Q: The target is a LuxR family transcriptional regulator from an unclassified Sphingomonas.

Target sequence: MANVENQAVVLTQRETQVLTLVSDGYSAKEIAKRICIAPRTVERHIENIRLKVRARNRAHMVTCALTLGLMATPIRFMPLATQQDVHPLLYSTL

Starting binder: MSLKEIKKLMKKAFKQIRKEAEELSKRKDLSLEQLDLGISDIFEPYMEYVVSKAKENGIEIKETFELDDEFHDEEDKMKEYYRRKR

Backbone model:
Amino acid sequence: MANVENQAVVLTQRETQVLTLVSDGYSAKEIAKRICIAPRTVERHIENIRLKVRARNRAHMVTCALTLGLMATPIRFMPLATQQDVHPLLYSTL
Amino acid sequence: MSLKEIKKLMKKAFKQIRKEAEELSKRKDLSLEQLDLGISDIFEPYMEYVVSKAKENGIEIKETFELDDEFHDEEDKMKEYYRRKR
């Protein structure tokens, strides 16, 4: 479904999957191998994600996605005191 | 299903995609970038369905990548078509 008209950032199922792998540091070629789709398809997803979150580049894309609530902050990167307030389901996203 | 039948399925998908893209293009409040992203969003479920059907039917991975390419080529053509209409 095309959801650009309401200006809320909505990623497709594939875009969400690809974004997670990008945030884990995988290249487009590695992502293509991992999820068994064409490399060109992965590159298209990355560019569309970048545009949707209004990022300048791939590195900025992860930060933008975190800010927009499209993915969770990994527990291992948060201070211990903050981790005490984090919802338990965040452990499953790692 | 044979590769020939899978390609017929893809052409049927293109017909449905064109109908959905035409309706989206009537939105005059969308920027060109927003229209392009919306067209990509329309393509994705059709492409996933056709390519998964090819994989289910034992079509070689190299041939499935060619299906991906055909979908992306058609996507680019539709984006260019609607850019010119504006």

A: All structures and binding outcomes here are predictions from a modeled interface, not measurements.

Q: What does E33L, in the binder's second helix, do?

A: It is predicted to improve binding. Glu33 only grazes the target's Leu51, whereas leucine packs against it, probably a better match for that nonpolar side chain. E33L joins the parent sequence, the best design so far, on which each trial builds.

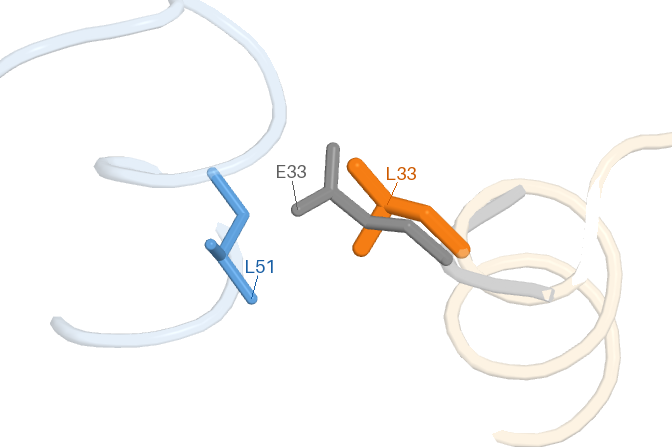
E33L beside target Leu51, with the old side chain gray, the new one orange and target residues blue. The close-ups each come from a single predicted structure, whose polar contacts are dashed; the discussion ignores those that don't recur across predictions.

Q: How about E44N, in the same helix?

A: Predicted binding is about the same, so the parent sequence stays. Glu44 hydrogen-bonds to the target's Thr12 and Arg14 backbone and lies against Thr12, Arg14 and His45; asparagine merely brushes His45. Relief from the like charge of target Glu15 may offset those losses.

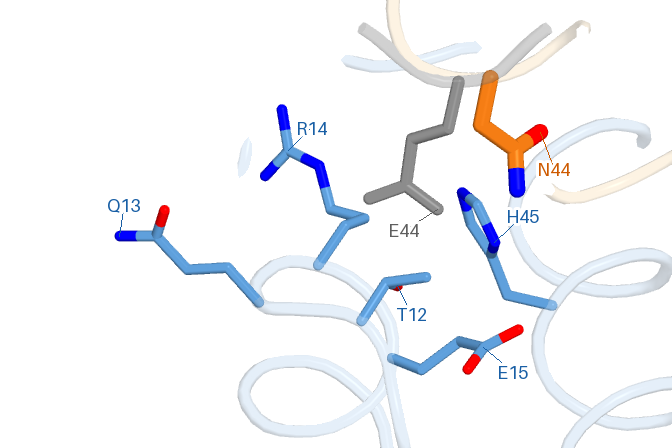
E44N with target Thr12, Arg14, Glu15 and His45.

Q: And E75D, in the third helix?

A: It underperforms by a wide margin in silico. Glu75 forms a salt bridge with target Arg44, and the shorter aspartate may not reach. The variant cannot be placed reliably on the target, so its contacts are unknown.

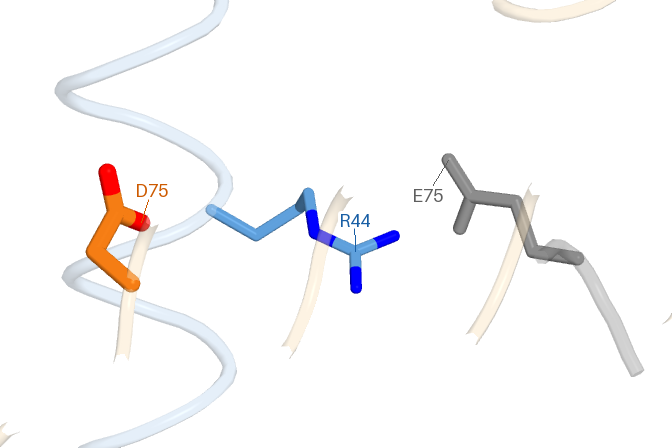
E75D overlaid on the parent sequence's pose, with target Arg44.

Q: What happens with D41S, in the second helix?

A: It is expected to reduce affinity sharply. Asp41 makes a salt bridge with target Lys52, which serine hardly reaches. That pairing seems to outweigh any repulsion from nearby target Glu15.

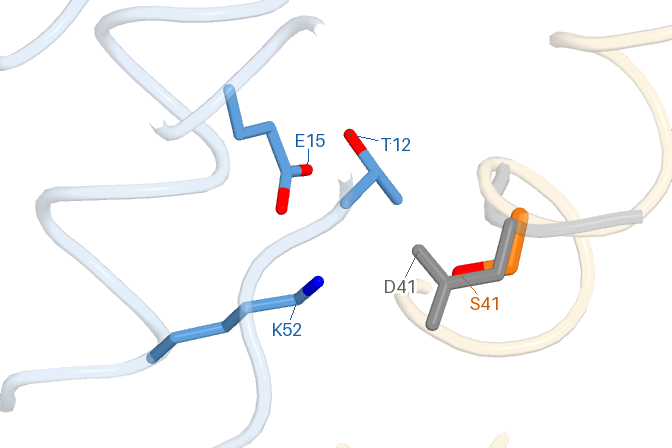
D41S with target Thr12, Glu15 and Lys52.

Q: How does D76E, in the third helix, fare?

A: The variant is a much poorer predicted binder. Asp76 bridges to both Arg40 and Arg44 of the target, while glutamate holds no lasting contact. Since the charge is unchanged, side-chain length probably matters here.

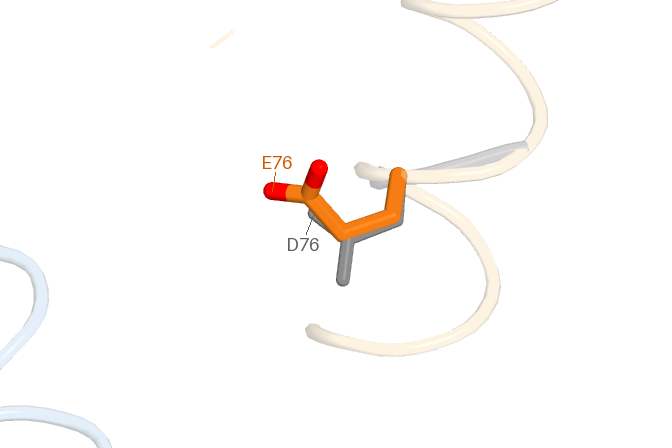
D76E, with the earlier binder overlaid on the new pose and no target residue near enough to draw.

Q: What about K79E, a turn further along?

A: It is predicted to impair binding. Lys79 sits near the like charge of target Arg44, but the oppositely charged glutamate only skims that arginine and forms no salt bridge. The contacts do not explain the decline.

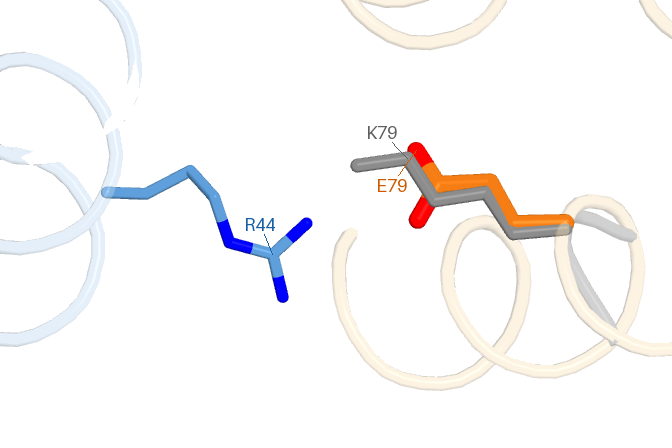
K79E near target Arg44, with the earlier binder overlaid on the new pose.

Q: What comes of L37M, in the second helix?

A: It underperforms in silico. Both side chains rest against the target's Asn48, Leu51 and Lys52, so the contacts offer no clear cause. Flexible methionine may simply cost more to hold in place than branched leucine.

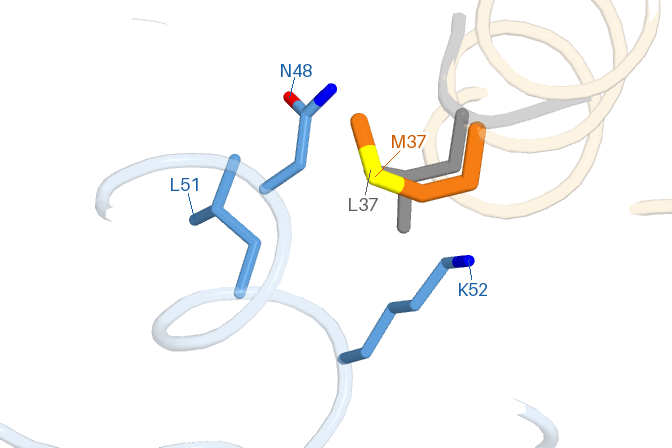
L37M with target Asn48, Leu51 and Lys52.

Q: And H72K, in the third helix?

A: This mutation is predicted to impair binding severely. His72 nestles against the target's Arg40, Thr41 and Arg44 and hydrogen-bonds to Thr41. The lysine variant has no dependable bound arrangement, plausibly because it brings a positive charge between two arginines.

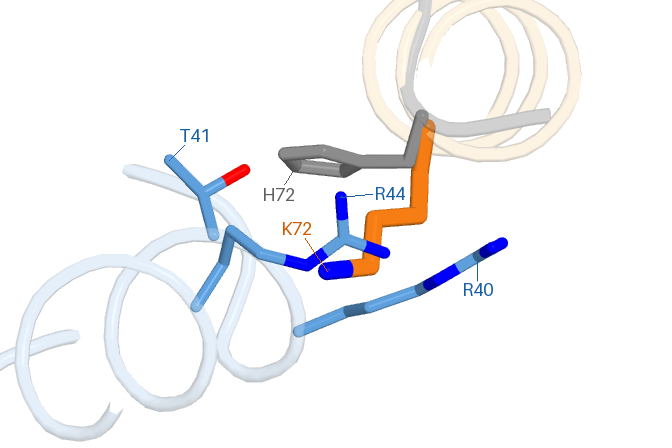
H72K overlaid on the parent sequence's pose, with target Arg40, Thr41 and Arg44.

Q: What does a trial pairing L30I with E44A show?

A: The pair makes a poorer predicted binder. In a binder loop, neither Leu30 nor Ile30 steadily engages the target. Ala44 gives up glutamate's hydrogen bonds and packing, leaving a faint touch on target Thr12. Asparagine loses those bonds too without a net penalty, so their loss alone is a doubtful explanation, and neither mutation can be singled out.

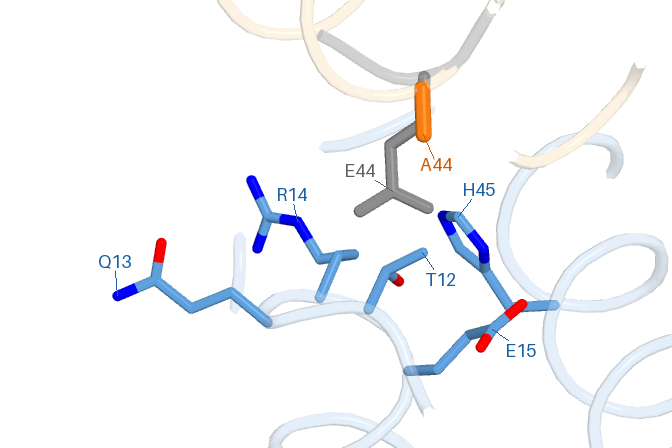
E44A with target Thr12, Arg14, Glu15 and His45.

Q: What about E44F on its own?

A: Expected affinity is essentially unchanged, and the mutation is not kept. Phenylalanine trades glutamate's contacts with target Thr12 and Arg14 for packing against Thr41 and Arg44, still touching His45. The binder's Met47 also meets target Thr41. The new packing may roughly replace the lost hydrogen bonds.

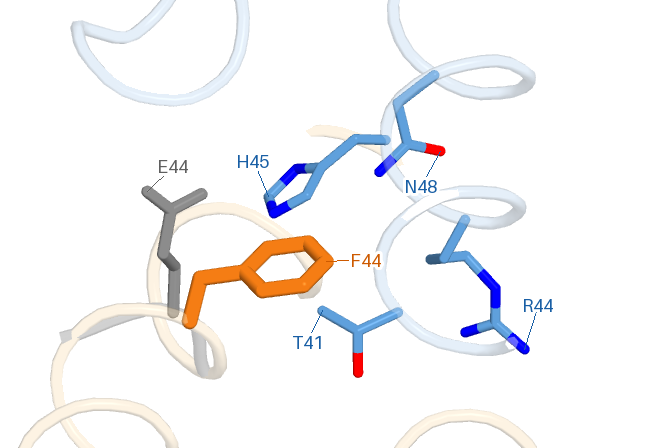
E44F with target Thr41, Arg44, His45 and Asn48, the earlier binder overlaid on the new pose.

Q: How does H72Y compare with the parent sequence?

A: It underperforms heavily in silico. No trustworthy placement emerges to compare with histidine's. The larger ring may not fit among the target's Arg40, Thr41 and Arg44.

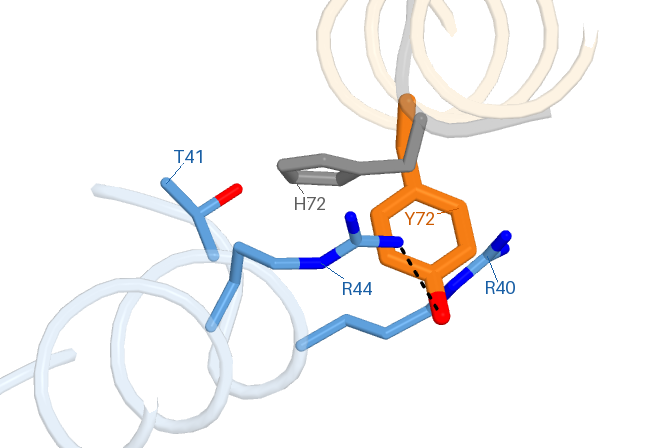
H72Y with target Arg40, Thr41 and Arg44.

Q: What is the effect of S40Y, in the second helix?

A: It is expected to reduce affinity greatly. Ser40 hydrogen-bonds to target Asn48. Tyrosine instead bonds to the target's Glu15 and His45 and presses against Glu15, Arg44 and Asn48, but the binder shifts and its Glu44 loses the bond to the target's Arg14 backbone. The bulky ring appears to gain its contacts at the expense of the overall fit.

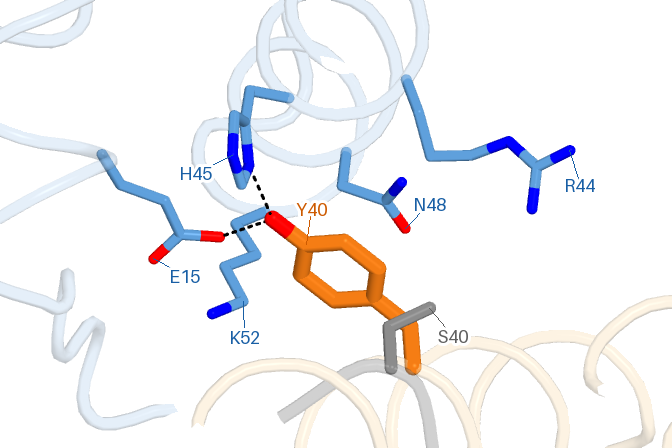
S40Y with target Glu15, Arg44, His45 and Asn48.

Q: And I61F together with H72Y?

A: That combination is a far poorer predicted binder. Ile61, in the third helix, has no stable target contact, and the variant's position on the target is uncertain. H72Y alone behaves similarly, so I61F evidently does not rescue it.

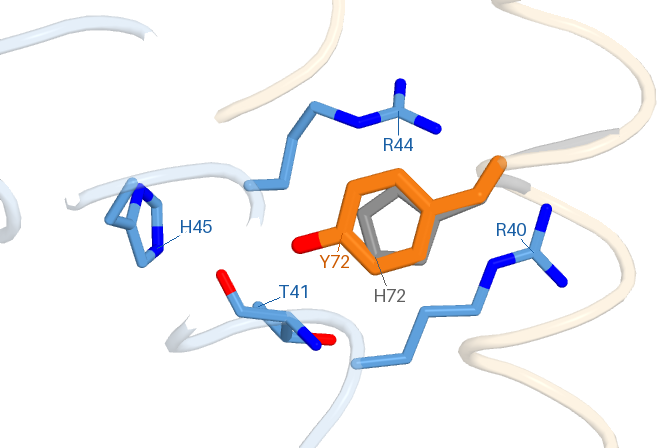
H72Y overlaid on the parent sequence's pose, with target Arg40, Thr41, Arg44 and His45.

Q: What does D68E do in the third helix?

A: It outperforms the parent sequence in silico. Asp68 lies against target Ala38 and hydrogen-bonds to Thr41. Glutamate keeps both contacts, adding packing with target Ile37 and a bond to the Ala38 backbone. Aspartate makes that backbone bond in several poorer predicted binders, so the longer reach to Ile37 may be what counts. D68E is carried forward with E33L.

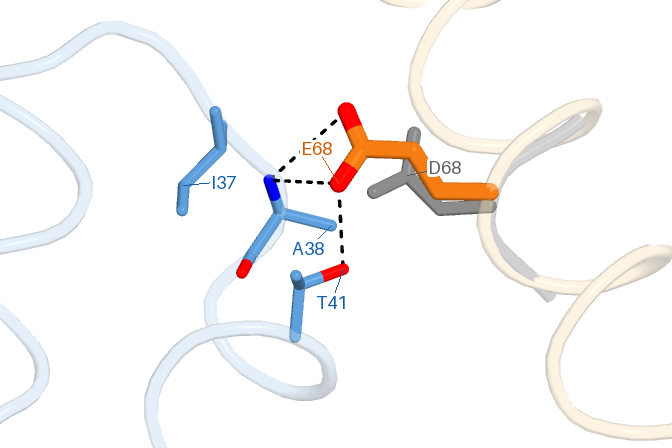
D68E with target Ile37, Ala38 and Thr41.

Q: How about I61Q with H72L?

A: Together they are expected to enhance affinity, and both enter the parent sequence. Neither Ile61 nor Gln61 holds a steady target contact. Leu72 loses histidine's hydrogen bond to target Thr41 but still fits against Arg40, Thr41 and Arg44. It may suit their nonpolar portions while avoiding lysine's charge and tyrosine's bulk, though no trial separates its effect from that of I61Q.

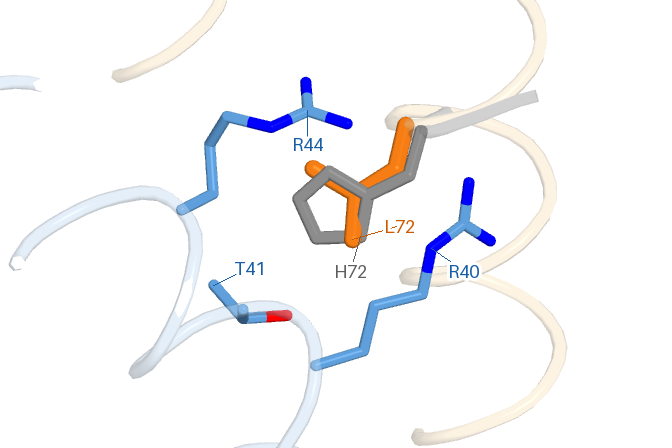
H72L with target Arg40, Thr41 and Arg44.

Q: And L37Y, in the second helix?

A: It is predicted to impair binding substantially and is dropped. Of Leu37's target partners, Asn48, Leu51 and Lys52, tyrosine keeps only Leu51. The binder shifts, its Glu44 losing the bond to the target's Arg14 backbone and its Phe65 leaving target Pro39. The ring is probably too large for this spot.

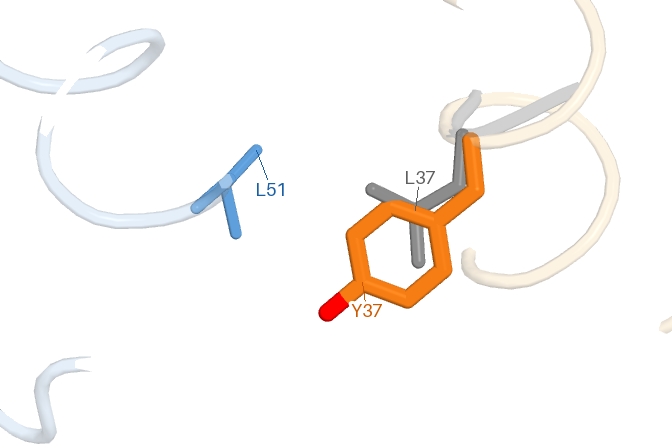
L37Y beside target Leu51, with the earlier binder overlaid on the new pose.

Q: Which design is best overall?

A: The one carrying E33L, I61Q, D68E and H72L. It is a far better predicted binder than the starting design, and its interface is modeled with confidence.

Final sequence: MSLKEIKKLMKKAFKQIRKEAEELSKRKDLSLLQLDLGISDIFEPYMEYVVSKAKENGIEQKETFELEDEFLDEEDKMKEYYRRKR

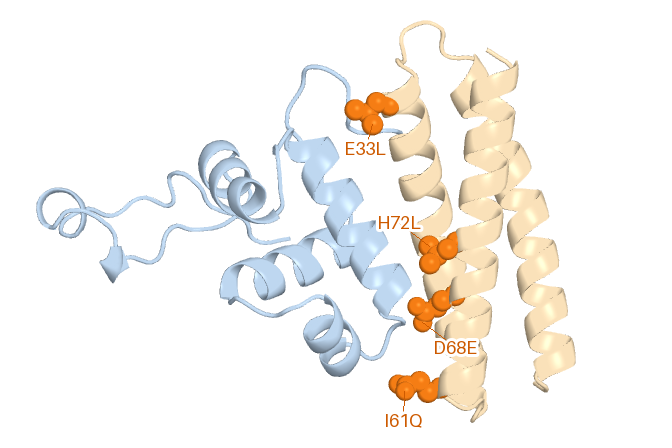
The whole final complex, target pale blue and binder pale orange, with the side chains from E33L, I61Q, D68E and H72L as orange spheres.

Q: What does this target want from a binder?

A: The predictions favor acidic side chains of the right length facing the target's basic ones: Asp41 at Lys52, Glu75 at Arg44, and Asp76 at Arg40 and Arg44. They also favor Glu68 reaching target Ile37, Ala38 and Thr41, and a small Ser40 bonding to target Asn48. For packing, they prefer Leu33 and Leu37 around target Leu51 and, at least alongside Gln61, Leu72 between the target's arginines.

Other binder contacts are present but untested: Glu48 pairs with target Arg14, Asp69 and Asp73 pair with target Arg40, Lys55 bonds to the target's Cys36 backbone, and Phe65 covers target Ile37 through Pro39. Binder position 44 is more tolerant, accepting asparagine or phenylalanine with little predicted change.

The predictions argue against tyrosine at binder positions 37, 40 and 72, methionine at 37, lysine at 72, serine at 41, and swapping the acids' lengths at 75 or 76. Extra negative charge is not enough in itself, as K79E shows; the favored acids are those placed to reach a partner.